The target was the TFIIS N-terminal domain of the putative transcription elongation factor S-II from Caenorhabditis elegans.

Target sequence (residues cited without a prefix): EETQSLCKQVDDICNNGMESVEQCNKLLDQLSKIPMSIEIIQKTNIGIKVNMMRKKVTDDAVAKRAKNIIKDWKNVVDGK

Starting antibody Fv (heavy chain H: and light chain L:, each numbered sequentially): VH: QITLKESGPTLVKPTQTLTLTCTFSGFSLTDFLDAMSWIRQPPGKALEWLASISGFDNKSYNPSLKSRLTVTKDTSKNQVVLTMTNMDPVDTATYYCARLYDFKLDYWGQGTLVTVSS VL: DIQMTQSPSSLSTSVGDRVTITCRASQDISKILAWYQQKPGKAPKLLIYDASKLQSGVASRFSGSGSGTDFTFTISSLQPEDVATYFCQQDYYGTLTFGQGTKLEIK

Modelled complex:
Amino acid sequence: EETQSLCKQVDDICNNGMESVEQCNKLLDQLSKIPMSIEIIQKTNIGIKVNMMRKKVTDDAVAKRAKNIIKDWKNVVDGK
Amino acid sequence: QITLKESGPTLVKPTQTLTLTCTFSGFSLTDFLDAMSWIRQPPGKALEWLASISGFDNKSYNPSLKSRLTVTKDTSKNQVVLTMTNMDPVDTATYYCARLYDFKLDYWGQGTLVTVSS
Amino acid sequence: DIQMTQSPSSLSTSVGDRVTITCRASQDISKILAWYQQKPGKAPKLLIYDASKLQSGVASRFSGSGSGTDFTFTISSLQPEDVATYFCQQDYYGTLTFGQGTKLEIK
């Protein structure tokens, strides 16, 4: 439920263009706090959505943060 | 070392169903960013994407061919299988499997030529 | 359905020349575009991804630029081994489409 709300915010950034660096960082802070599981990733597709956001944002620091979150979630999928 | 290899028949008669297998090694098709794609290339012509399947079993198909295509995977065997129904001579092409990772096709099989003729 | 239009369809030039190939998308695809090299009888090889990023192990004479709908692929100084067909590819909307290819030859 919380994850679905965050998915919508990610989609808004991807579909409507750039948000401010501050808005992106607040969203990334929330995403990093999700107690992520394989079930959540499969149900919400949040991993794919955040990866698309990473590709679309122009700020290098925001993109790197998104990349690190995705790496953490891939470790969850791999059982680490 | 990531490797991909296509296998299946090289000659198919019109109206028959083509089944191709991509056997891969060096990675597991088990996460949300990894997918296997099937792409074909008629002799001397452009590449045409057919289908993809992700590690989480999400499937996508070329809309113009979707009714003829099925893609499945067996991760215990490191295989992805493409089935294409109602083959026609215009479907004669080299068929490739390739890994789709992060929006790019970074590893490709060698391809297999499939000829459709009487 | 996203169409990718490459220009030119073929090009014949000399070793050491600068080569430019363009690709136009029918819709905005941001920077999510890749370039491939394909030699006769071989599978394509990824050269450039995200419009401008060089794939590992690819020579630095290859480069790419662009965003939105207009993209350019450049070979700064053509080498004999660069004779090949070059393709662009997009995957922005979940379906993959390729340009028709540019056949590059040496005079």

All structures and effects on binding were computed predictions, not measurements.

The first design carried H:D102Q and was predicted to bind about as tightly as the starting Fv, which remained the current lead. In CDR-H3, the aspartate had formed salt bridges with R54 and K55 and a hydrogen bond to N51. Glutamine gave up the charge but hydrogen-bonded to N51 and R54, suggesting that a neutral polar group could also serve here.

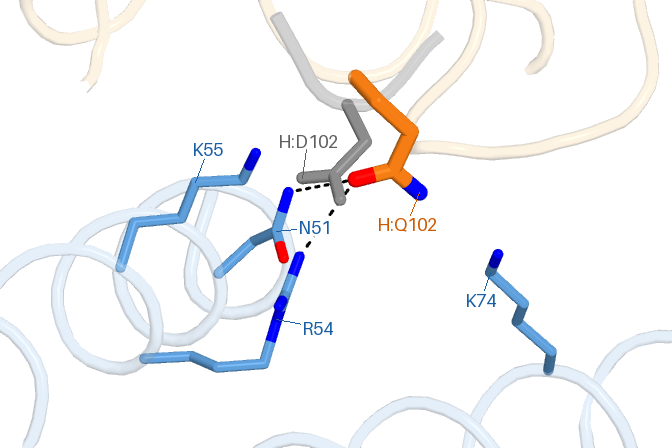
H:D102Q near target N51, R54, K55 and K74, with the old side chain gray, the new one orange and target residues blue. Throughout, dashed lines are the polar contacts of just the one model drawn; the discussion ignores those that don't recur across predictions.

The modelled verdict on H:F56Y, H:N58Q and L:K31W was probably no real difference in affinity. In CDR-H2, the tyrosine kept the phenylalanine's contacts with I41 and V77 and added a hydrogen bond to D78. H:Q58 bonded to N45 and the I41 backbone, where asparagine had only grazed N45, and L:W31 lay against K55 and K56. H:F32, however, lost W73 and V77, which may have offset these additions.

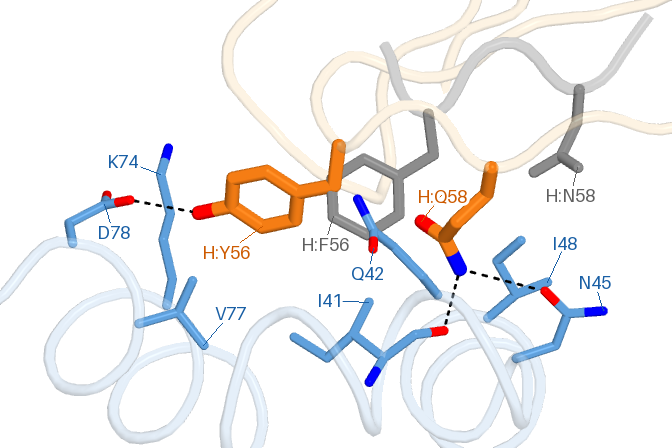
H:F56Y and H:N58Q with target I41, Q42, N45, V77 and D78.

With H:F32M, H:N58M and L:S30T, the predicted grip neither tightened nor loosened. In CDR-H1, methionine retained the ring's contacts with I41, G47, I70, W73 and K74, missing only V77, so a flexible nonpolar chain appeared to fit this site. H:M58 settled closer against N45, L:T30 stayed peripheral, and the salt bridge from H:D31 to K74 disappeared.

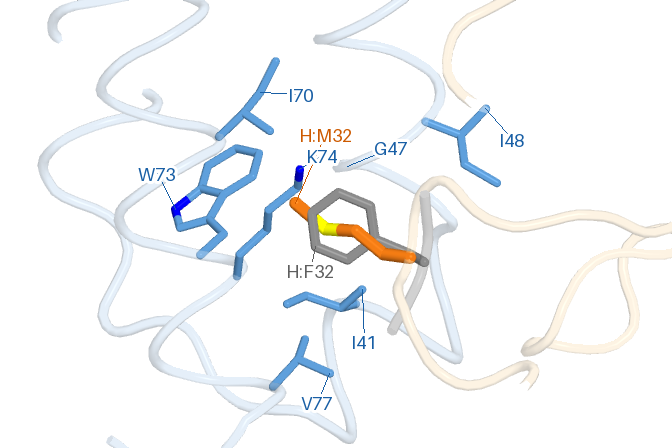
H:F32M among target I41, G47, I70, W73, K74 and V77.

There was reason to expect that H:L100M made binding neither stronger nor weaker. Neither side chain at this CDR-H3 position made lasting contact with the target. Elsewhere, L:I32 shifted from K55 to K56 and L:Y93 reached N15, with no evident net benefit.

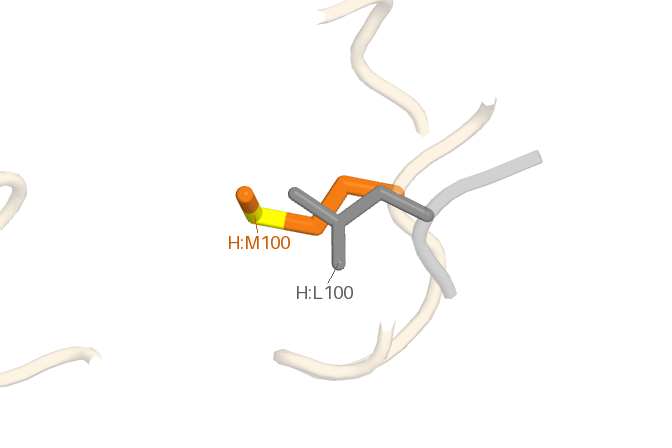
H:L100M, with no target residue near enough to be drawn.

Evaluated alone, H:F32Y gave a looser predicted binder than the current lead. The phenylalanine had nestled among I41, G47, I70, W73, K74 and V77, whereas the variant could not be placed reliably on the target. A plausible reason was the cost of burying a hydroxyl in largely nonpolar surroundings.

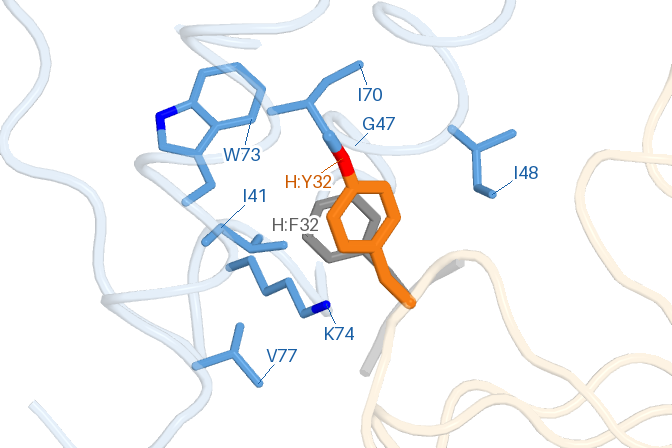
H:F32Y with target I41, G47, I70, W73, K74 and V77.

For H:T30R, H:F56K and L:Y92W, the prediction was a large loss in affinity. Previously H:T30 had skimmed V77, H:F56 had covered I41, Q42 and V77, and L:Y92 in CDR-L3 had engaged K56. No dependable binding mode emerged afterwards. Lysine may have suited the hydrophobic patch poorly, but its effect could not be separated from the other swaps.

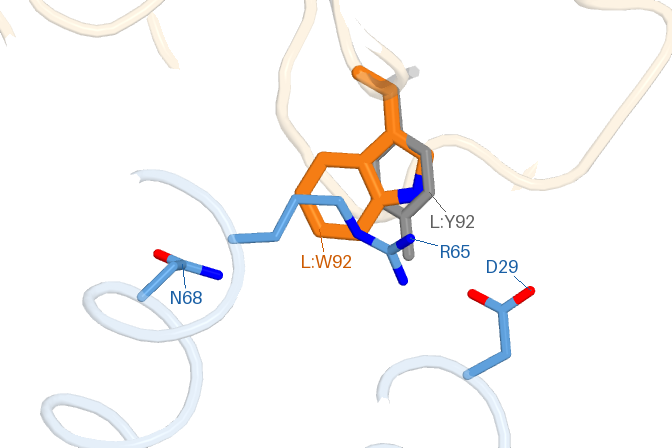
L:Y92W, with the old binder laid onto the new pose, near target D29, R65 and N68.

The modelled grip of the L:D50W variant loosened. The CDR-L2 aspartate had paired with K55, and with tryptophan in its place the docking became uncertain. The missing charge, the added bulk or both could have been responsible. The starting Fv was still the current lead.

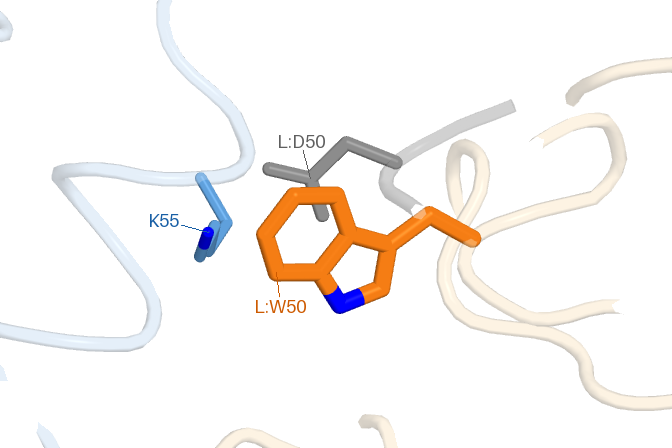
L:D50W beside target K55.

H:D31S was expected to make binding slightly stronger, and this design became the current lead. The CDR-H1 serine only brushed K74 and V77, where aspartate had formed a salt bridge with K74, and H:Y101 also lost its hydrogen bond to that lysine. These contacts did not explain the small gain.

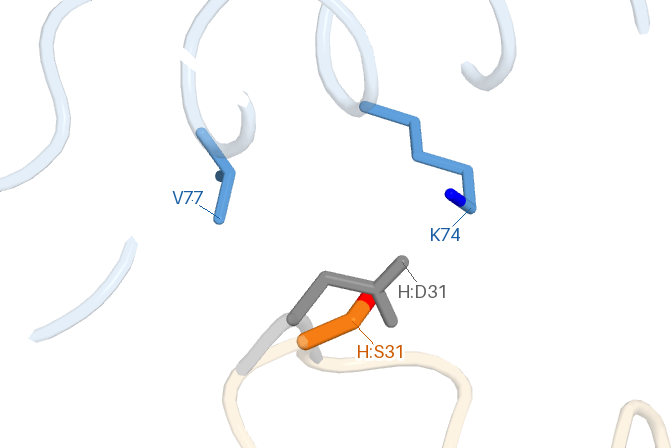
H:D31S beside target K74 and V77.

The next design added H:D34E, H:F56I and L:Y92D, and was predicted to be a far tighter binder. Isoleucine rested on I38, I41 and Q42 instead of I41, Q42 and V77, and its backbone hydrogen-bonded to Q42. Position H:34 stayed out of steady contact, and L:D92 gave up the tyrosine's packing against K56. Meanwhile H:N58 bonded to the Q42 backbone, H:F103 reached I48 and L:Y93 reached K49. The interface may have seated better as a whole, though no single swap could be credited. All three passed into the current lead.

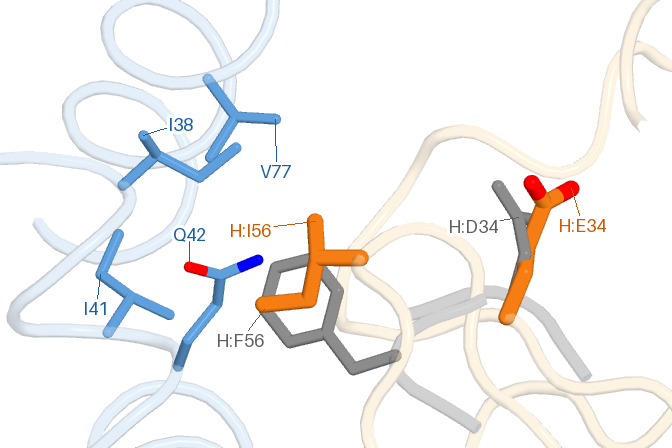
H:F56I and H:D34E with target I38, I41, Q42 and V77.

The computed reading of H:I56F, L:D92N and L:Y93T was a loss in affinity. Phenylalanine reproduced the isoleucine's contacts and L:N92 hydrogen-bonded to K56, but threonine kept none of the tyrosine's contact with K49 and M52. The bond from H:N58 to Q42 and the salt bridge from H:D102 to R54 also went. Removal of the CDR-L3 ring was a plausible, though unisolated, cause.

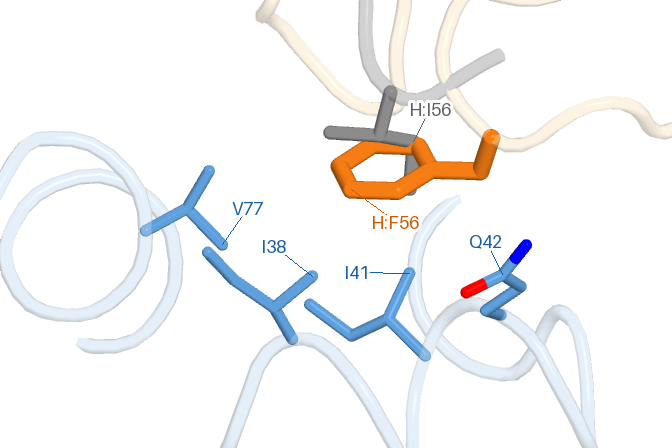
H:I56F with target I38, I41, Q42 and V77.

Under H:F32Q, L:S30W and L:Y93D, the predicted grip loosened sharply. H:F32 had filled the site around I41, I70 and W73, L:S30 had touched K56, and L:Y93 had lain against K49 and M52. The variant's placement was too uncertain to assign new contacts. Exchanging two rings for polar groups probably sacrificed hydrophobic packing, although the bulky tryptophan may also have contributed.

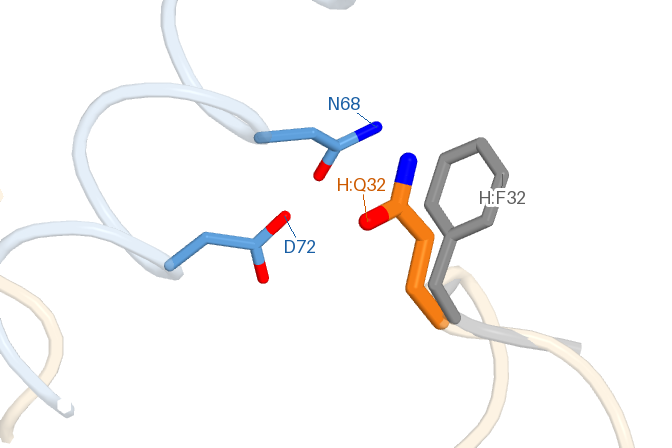
H:F32Q, with the old binder laid onto the new pose, near target N68 and D72.

There was reason to expect much weaker binding from H:L33K, L:K31Y and L:Y93Q. Leucine had pressed against N51 and K74, whereas lysine merely grazed I70 and K74, and H:D102 lost its bond to N51. L:Y31 kept contact with K55 and bonded to its backbone, while L:Q93 retained M52 but traded K49 for a hydrogen bond to N15. A positive charge near K74, or the missing ring at L:93, may have outweighed the new bonds.

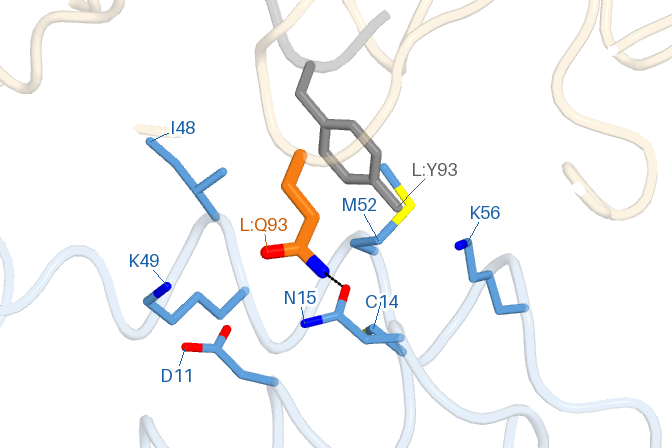
L:Y93Q with target C14, N15, K49, M52 and K56.

Assessed by itself, H:L33Y yielded a looser binder than the current lead in the prediction. Tyrosine leaned on I70 and K74 and hydrogen-bonded to the latter, but abandoned the leucine's contact with N51, while H:F103 lost I48. As lysine had also left N51, a compact aliphatic side chain seemed the better fit.

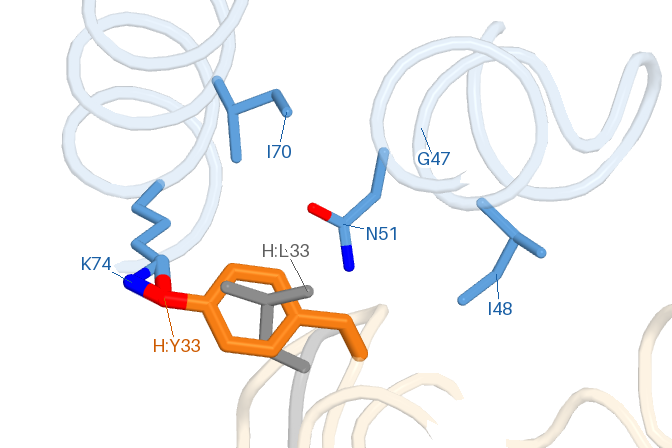
H:L33Y among target G47, I48, N51, I70 and K74.

The forecast for H:S28P, H:T30R and L:D91V was a drop in affinity. Arginine turned a glancing contact with D78 into a salt bridge, H:P28 remained off the target, and L:V91 was as marginal to M52 as aspartate had been. L:I32 exchanged M52 for K56, and H:F103 lost I48. The lost hydrophobic packing perhaps mattered more than the new ion pair.

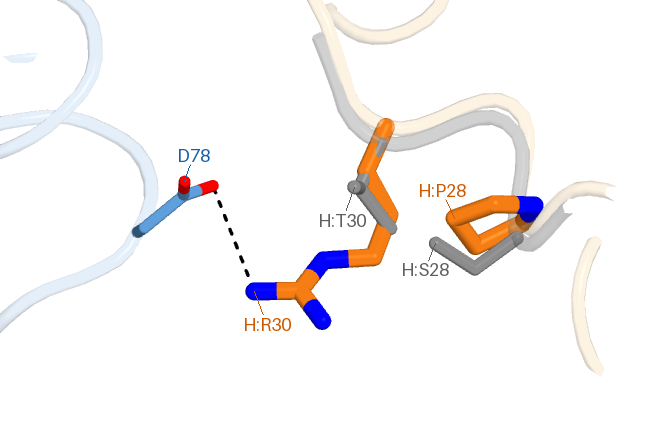
H:T30R and H:S28P with target D78.

The computed grip of the L:Y93F variant was essentially unchanged, and tyrosine was retained. Phenylalanine preserved the contacts with K49 and M52 and added C14, while H:S31 gained K74 and H:F103 lost I48. The hydroxyl therefore appeared dispensable as long as the ring remained.

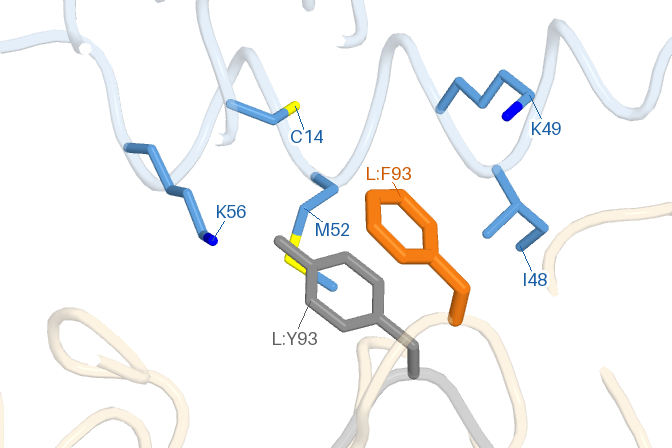
L:Y93F with target C14, I48, K49, M52 and K56.

Together, H:S31D, H:I56F and L:D92N were expected to make binding stronger, and all three were carried forward. Aspartate restored the salt bridge with K74, which serine had scarcely reached. Phenylalanine lost the backbone bond to Q42 but added V77 to the I38, I41 and Q42 contacts, and L:N92 came within grazing distance of M52. H:L33 also gained I48, and H:N58 gained N45. Two of these swaps had fared worse alongside L:Y93T, so the difference plausibly lay in keeping L:Y93, restoring H:D31, or both.

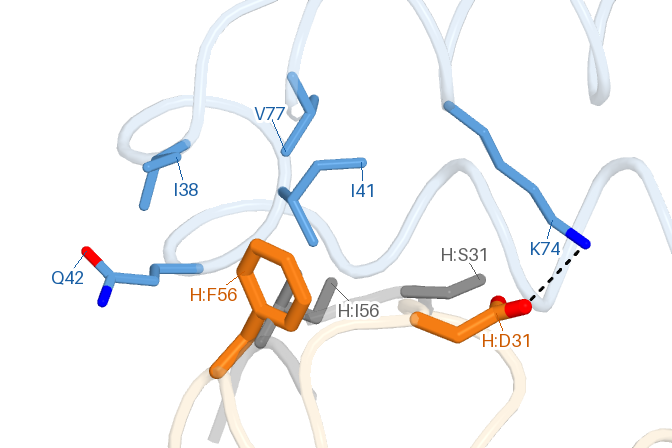
H:I56F and H:S31D with target I38, I41, Q42, K74 and V77.

This design ranked highest overall, with a confidently modelled interface and far stronger predicted binding than the start. Because H:31 and H:56 had reverted, it differed from the start only by H:D34E and L:Y92N. Neither residue was a main contact, so any benefit from them was presumably indirect.

Final sequence: VH: QITLKESGPTLVKPTQTLTLTCTFSGFSLTDFLEAMSWIRQPPGKALEWLASISGFDNKSYNPSLKSRLTVTKDTSKNQVVLTMTNMDPVDTATYYCARLYDFKLDYWGQGTLVTVSS VL: DIQMTQSPSSLSTSVGDRVTITCRASQDISKILAWYQQKPGKAPKLLIYDASKLQSGVASRFSGSGSGTDFTFTISSLQPEDVATYFCQQDNYGTLTFGQGTKLEIK

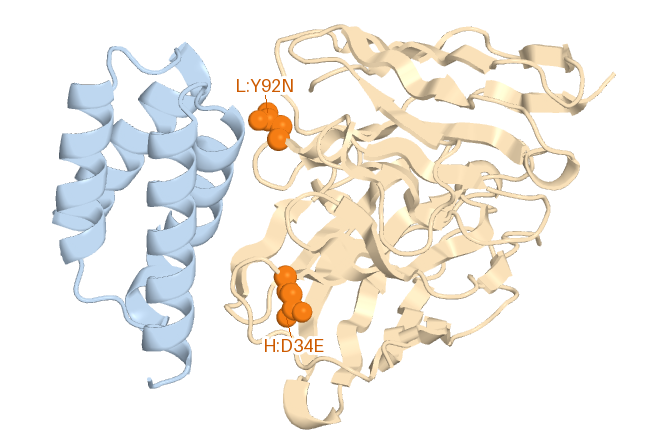
The whole final complex, with the target pale blue, the binder pale orange and side chains that differ from the start as orange spheres.

Overall, the predictions favored hydrophobic packing on the target's helices, bordered by acidic residues facing its basic side chains. The nonpolar contacts came from phenylalanine at H:32 against I41, I70 and W73 (methionine was tolerated in combination), leucine at H:33 against N51, phenylalanine or isoleucine at H:56 over I38 and I41, and an aromatic ring at L:93 against M52, which H:F103 and L:I32 also covered. Around these, the preferred designs kept L:D50 paired with K55 and H:D102 beside N51, R54 and K55, although glutamine did about as well at H:102 and the charge at H:31 appeared optional. The two best designs also shared glutamate at H:34 and a small polar residue at L:92.

The predictions disfavored tyrosine at H:32 or H:33 and tryptophan at L:50. On the weaker evidence of combined swaps, they also argued against glutamine at H:32, positive charges at H:30, H:33 or H:56, and loss of the ring at L:93. Added hydrogen bonds and salt bridges did not reliably improve predicted binding, particularly when hydrophobic contact was lost in exchange.